The binder covers a helical face of the crp-type helix-turn-helix domain of Thermus thermophilus cyclic AMP receptor protein, together with a neighbouring strand and loops. It is an antibody Fv, and residues are numbered sequentially along each chain. All structures and outcomes described here are computed predictions, and none has been measured in an experiment.

Target sequence: EEARNRVAYALLKLLRQGLGPLFQIRHHELAALAGTSRETVSRVLHALAEEGVVRLGPGTVEVREAA

Starting design: VH: QVQLQQWGAGLLKPSETLSLTCAVYGGSFSSYHWSWIRQPPGKGLEWIGEIDHSGSATYNPSLKSRVTMSVDTSKNQFSLKVSSVTAADTAVYFCARVVVDDGEMDVWGKGTTVTVSS VL: QSVLTQPPSASGTPGQRVSISCSGSSSNIGAFYVWWYQQLPGTAPKLLIFDNNKRPSGVPDRFSGSKSGTSASLAISGLRSEDEADYYCAAYELRSRATVFGTGTKVTVL

Co-folded model of the target and the binder:
């Protein structure tokens, strides 16, 4: 909940800055922006990927556009 | 006590440009974001967009092609323009203060009724 | 989804508890804080609940919010005639970078 919110707000900030929707960002870098641990970011991103909100690749996170 | 006062032309013809302004009194302009929301008669709230004091704006994707927001930091004002209006743009338009980070709108203007004729 | 779904109406008698649901998705309610706004007839909306369950100063404690998964709920306990209003939930939507509102619920006090 809290961790998911932190990661989601960090992604939203990046998107509103005109970055993405495909980010060249490692999980530890996103963790720094979100104010949480790399392990937490990895767990949250994988959950979001299972739910179809993001797509993960080597060194990348992509926020998926609405279908 | 922060107050938002809004104004602009309330009666327009189709194809005209809607122009509204909101002035911020009694608080910091640069510490918050600023939003416009509209409500057609008998219908729900529709978010139009949000702008910060630097002029960086994010818009509702369904309206983005016709909407421009701007700020005048020297006057603590922000404005909305909606081009090429039709009857579908008839609504009450509200300005609001947005708390940064979490995003709630904690202060609202009283609303401006805009009617697009014929 | 770019829209949060609420029942169009809810009703109760004075003193009863009324609950309003707000249904979203993983990219909005499931990811972000939920806000609730009250709109009394003929007036501008007013912030009623922020950050899922917090009340601004001046909002009575008979108003409470909750969130579970991709859904949120507003409860009004001890319903009063002055609570007759439209209620809207709201949250950020990650996919569109926008704020999205619920469809709105008219609460009627019988």

At the outset, light-chain F32, Y33, Y92 and L94 lie against a target patch that includes A8, Y9, L11, L12 and L15. Heavy-chain E50 forms a salt bridge with target R16, while light-chain S26, S27 and R95 reach the region around target E51, V53 and R64. Each round applies one or more swaps to the parent sequence, meaning the best design so far.

In round 1, the heavy-chain D102T variant shows far poorer predicted binding. The CDR-H3 aspartate has a backbone hydrogen bond with target Y9, whereas the threonine variant cannot be placed reliably on the target. A branched side chain may disturb the loop's shape, but the contacts do not establish a cause. D102 stays.

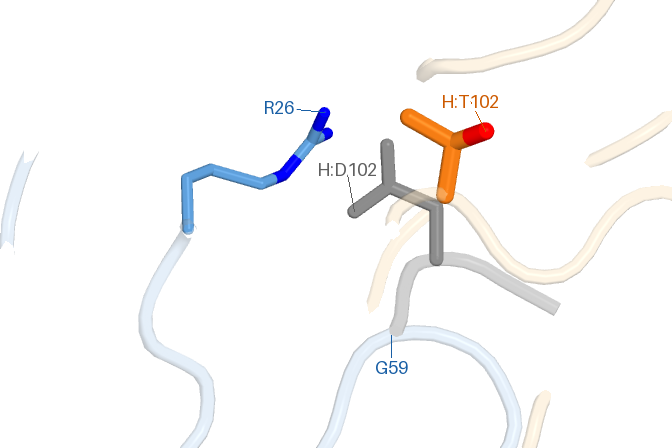
Heavy-chain D102T is shown with the old binder laid onto the new pose, the old side chain in gray, the new in orange, and target R26 and G59 in blue. These views use one predicted model apiece and draw its polar contacts as dashes; a bond that most other predictions lack is treated as absent in the text.

In round 2, think of light-chain A98D as a predicted downgrade to binding. Both side chains at this CDR-L3 position only graze target R16, so the added charge finds no salt bridge. Hydrogen bonds from heavy-chain D102 to target Y9 and from light-chain S26 to target E51 disappear, suggesting an indirect cost. The swap is dropped.

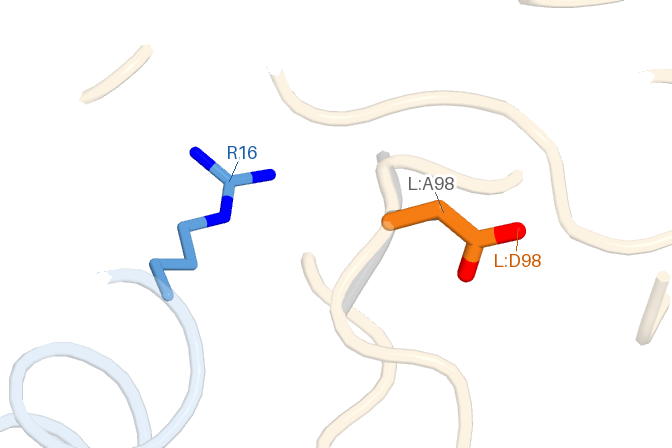
Light-chain A98D is shown with target R16.

Next to the parent sequence, the light-chain S26R+A31N variant of round 3 is predicted to bind worse. In CDR-L1, S26 hydrogen-bonds to target E51; arginine forms a salt bridge there and also touches target A47. N31 rests against target R4 and A8, which alanine scarcely reaches. Light-chain R95 loses its hydrogen bond to the target G52 backbone, but the contacts do not clearly explain the decline. Neither swap is kept.

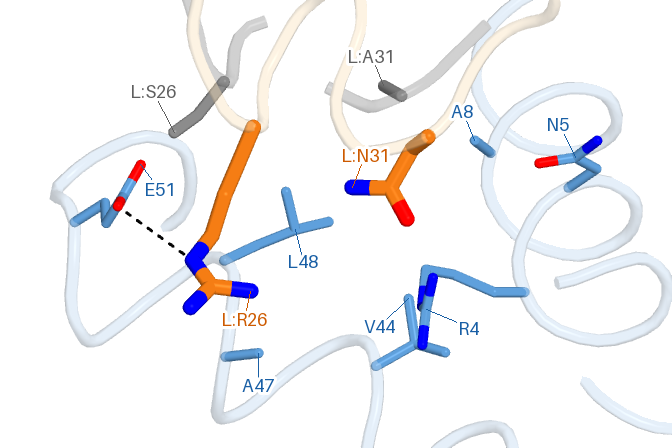
Light-chain S26R+A31N is shown with target residues including R4, A8, A47 and E51.

In round 4, the heavy-chain D101T variant shows slightly better predicted binding and becomes the parent sequence. This CDR-H3 position makes only marginal contact with target Y9 before and after. Removing a charge at the rim may lower the cost of shedding water on binding.

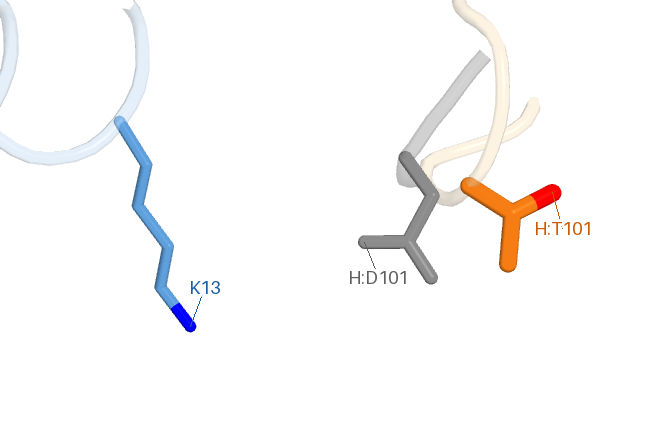
Heavy-chain D101T is shown with target K13.

In round 5, think of light-chain F32N as a large predicted downgrade. The CDR-L1 phenylalanine covers target A8, Y9 and L12, and with asparagine no dependable binding arrangement emerges. A small polar amide is probably a poor substitute for an aromatic ring on this largely nonpolar surface. F32 stays.

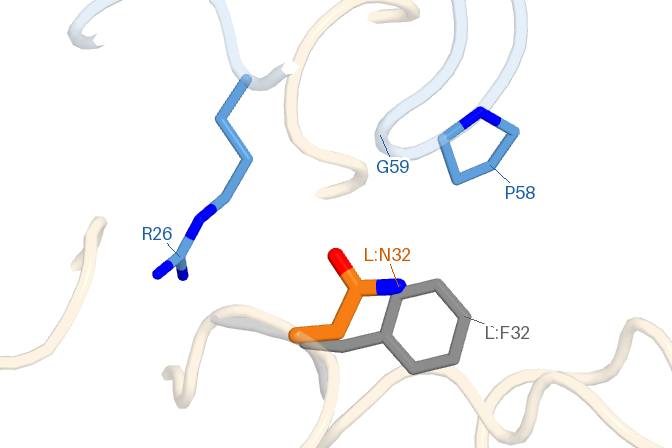
Light-chain F32N is shown with target R26, P58 and G59, with the old binder laid onto the new pose.

Next to the parent sequence, round 6's heavy-chain T58D + light-chain Y92L variant is expected to bind worse. In CDR-H2, D58 keeps threonine's contact with target R16 and adds a salt bridge. In CDR-L3, Y92 spans target Y9, L12 and R16, but leucine reaches only L12. Target Y9 also loses contacts with heavy-chain D102 and light-chain F32 and Y33. Uncovering it may outweigh the new charge pair, although the swaps are not separated. Both are dropped.

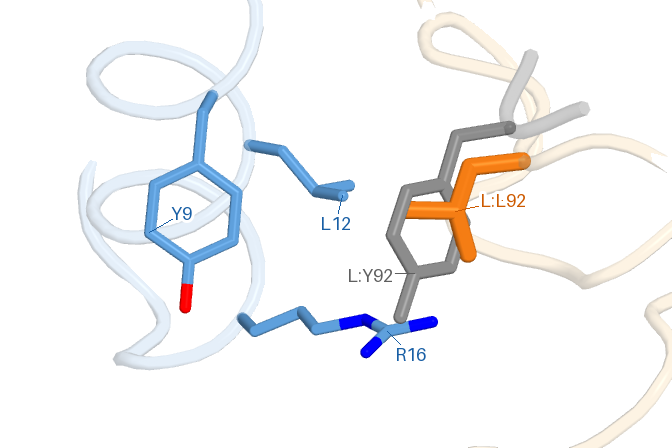
Light-chain Y92L is shown with target Y9, L12 and R16.

In round 7, the light-chain Y92Q variant shows poorer modelled binding and is set aside. Glutamine still touches target L12 and hydrogen-bonds to target R16, but like leucine it gives up the packing against target Y9. Both results suggest that this position benefits from a broad aromatic ring.

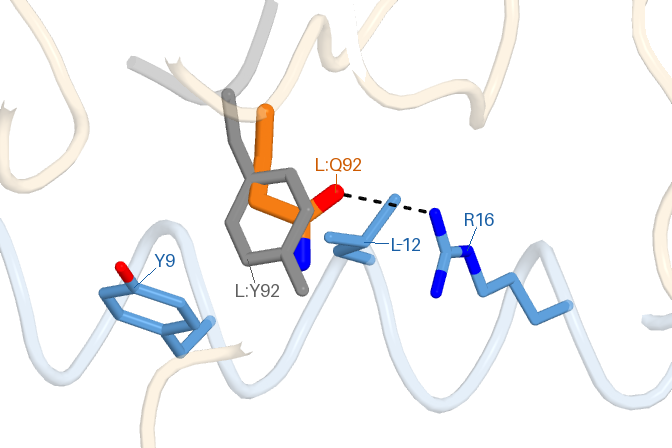
Light-chain Y92Q is shown with target Y9, L12 and R16.

In round 8, think of heavy-chain T101S as a roughly neutral swap for predicted binding. Serine, like threonine, only brushes target Y9, so the methyl group appears dispensable. The salt bridge from light-chain K67 to target E1 and the hydrogen bond from light-chain R97 to the target L15 backbone vanish without evident cost. The parent sequence keeps T101.

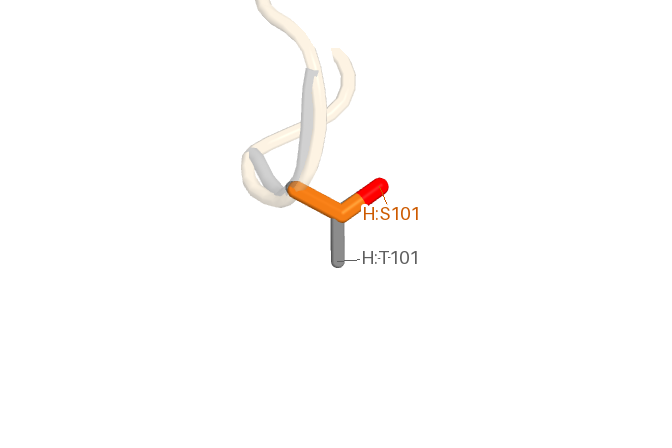
Heavy-chain T101S is shown, with no target residue near enough to draw.

Next to the parent sequence, round 9's heavy-chain T101V + light-chain S27Y variant is predicted to bind better, and both swaps are carried forward. V101 remains at the fringe of target Y9. In CDR-L1, S27 touches only target V53, whereas tyrosine also lies against target R64 and A66 and hydrogen-bonds to the target backbone at G52, R64 and E65. This longer reach plausibly helps, but the paired swaps leave the credit unassigned.

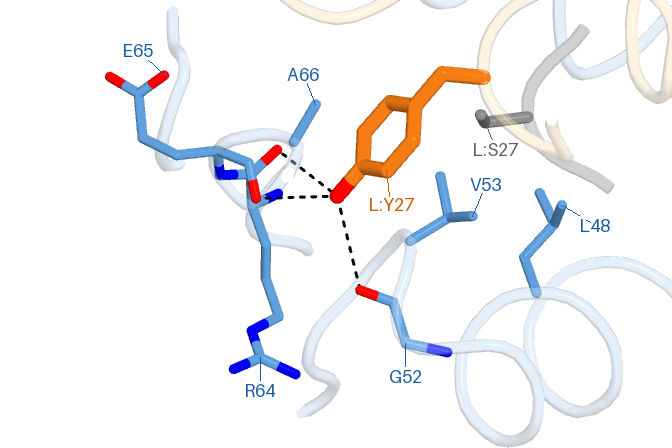
Light-chain S27Y is shown with target L48, G52, V53, R64, E65 and A66.

In round 10, the heavy-chain S56N + light-chain Y27S variant shows poorer predicted binding. In CDR-H2, N56 hydrogen-bonds to the target R16 backbone, where serine has no lasting contact. Light-chain position 27 loses its hydrogen bonds and retreats to target V53 alone. This fits a useful role for the tyrosine, though N56 could carry its own cost. Neither swap is kept.

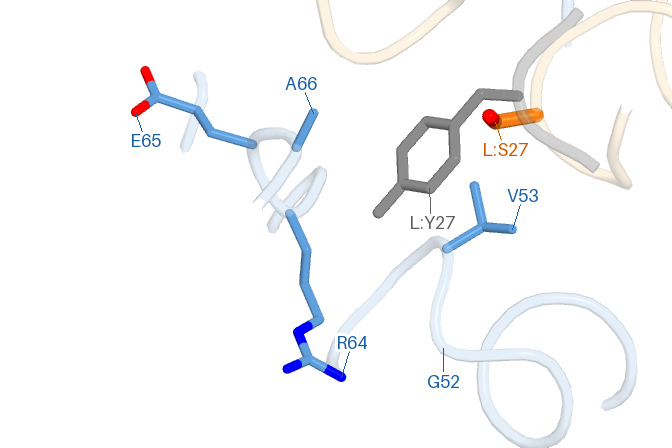
Light-chain Y27S is shown with target G52, V53, R64, E65 and A66.

In round 11, think of light-chain R95V+R97Y as a slight predicted upgrade, which gives the new parent sequence. In CDR-L3, R95 has broad contacts, including a salt bridge with target E65, while valine merely skims target R64 and A66. Y97 keeps the packing against target L15 and the backbone hydrogen bond with target R16, but lacks arginine's bond to the L15 backbone. Heavy-chain V101 now settles against target Y9. The local contacts do not explain the gain, which may reflect a small shift across the interface.

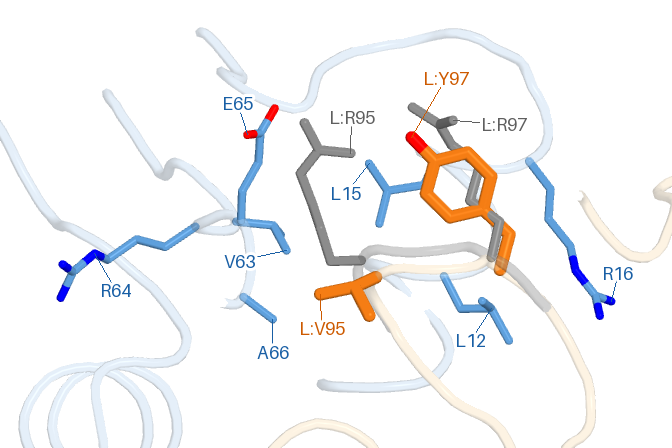
Light-chain R95V+R97Y is shown with target residues including L15, R16, R64, E65 and A66.

Next to the parent sequence, round 12's heavy-chain S56N + light-chain Y97R variant is expected to bind worse and is discarded. N56 hardly reaches target R16, and R97 regains its hydrogen bond to the target L15 backbone. Other hydrogen bonds return, but packing is lost between heavy-chain V101 and target Y9 and between light-chain Y27 and target R64. That packing may matter more, although either swap could be responsible.

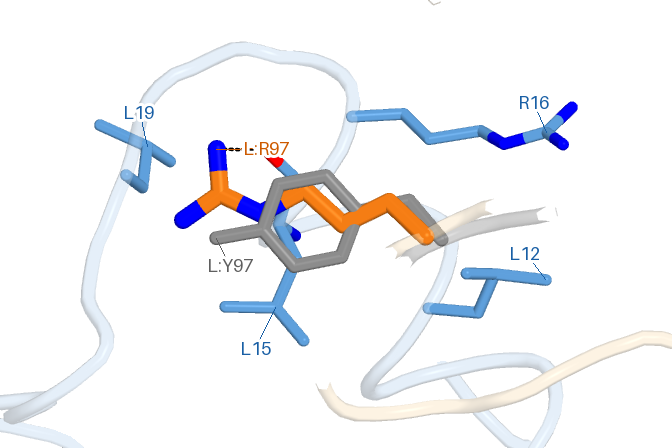
Light-chain Y97R is shown with target L12, L15, R16 and L19.

In round 13, the heavy-chain V101D variant shows poorer predicted binding, so valine stays. Aspartate keeps the contact with target Y9 and even adds a backbone hydrogen bond. Since threonine also edges out aspartate and serine matches threonine, the likely liability is a negative charge with no partner on the target.

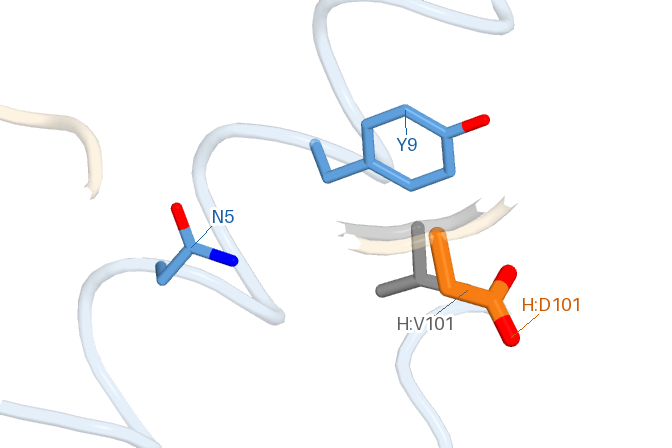
Heavy-chain V101D is shown with target N5 and Y9.

In round 14, think of light-chain A31W+E93L as a large predicted downgrade. A31 in CDR-L1 lightly touches target R4, N5 and A8, and E93 in CDR-L3 just reaches target L12. The variant yields no trustworthy complex. Tryptophan may crowd the helix, or leucine may unsettle CDR-L3, and the two cannot be told apart. Both are dropped.

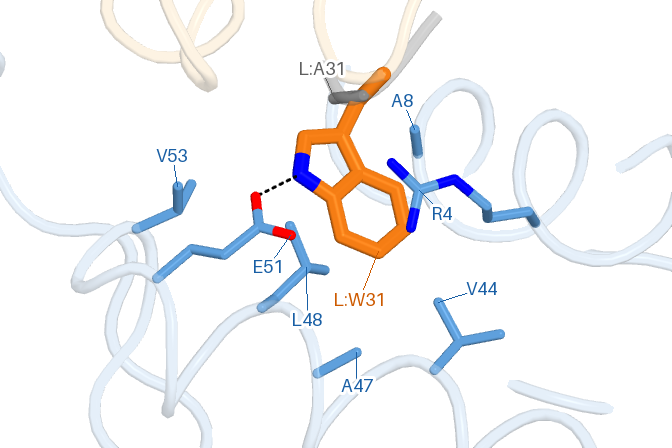
Light-chain A31W is shown with target residues including R4, A8, L48 and E51.

The best design overall comes from round 11 and carries heavy-chain D101V and light-chain S27Y+R95V+R97Y. It is predicted to bind far better than the starting design, with moderate confidence in the modelled interface.

Final design: VH: QVQLQQWGAGLLKPSETLSLTCAVYGGSFSSYHWSWIRQPPGKGLEWIGEIDHSGSATYNPSLKSRVTMSVDTSKNQFSLKVSSVTAADTAVYFCARVVVVDGEMDVWGKGTTVTVSS VL: QSVLTQPPSASGTPGQRVSISCSGSSYNIGAFYVWWYQQLPGTAPKLLIFDNNKRPSGVPDRFSGSKSGTSASLAISGLRSEDEADYYCAAYELVSYATVFGTGTKVTVL

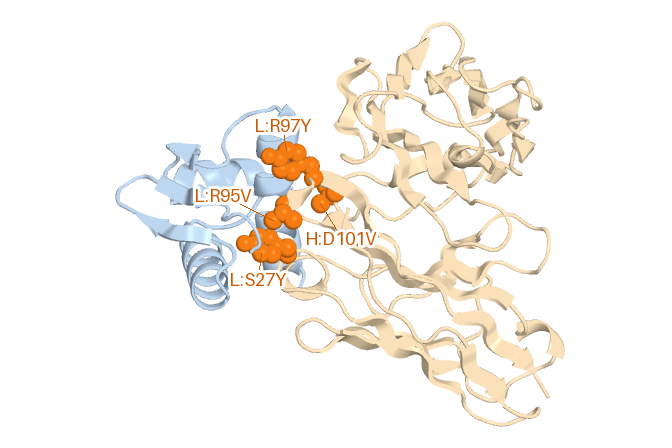
The whole final complex is shown with the target in pale blue, the binder in pale orange, and side chains that differ from the start as orange spheres.

Against this target, the predictions favor aromatic and aliphatic side chains over the helical patch: light-chain F32 on target A8 and L12, light-chain Y92 on target Y9 and L12, and an uncharged heavy-chain residue 101 beside target Y9. They also favor retaining heavy-chain D102. Light-chain L94, on target L11, L12, L15 and V63, and heavy-chain E50, paired with target R16, support the interface but are never varied. On the evidence of paired swaps, the preferred light chain has tyrosine at 27 reaching target V53, R64 and A66, valine at 95, and tyrosine at 97 against target L15. The predictions disfavor losing the rings at light-chain 32 or 92, placing aspartate at heavy-chain 101 or light-chain 98, and both combinations that enlarge light-chain A31. An added salt bridge or hydrogen bond does not by itself signal better predicted binding.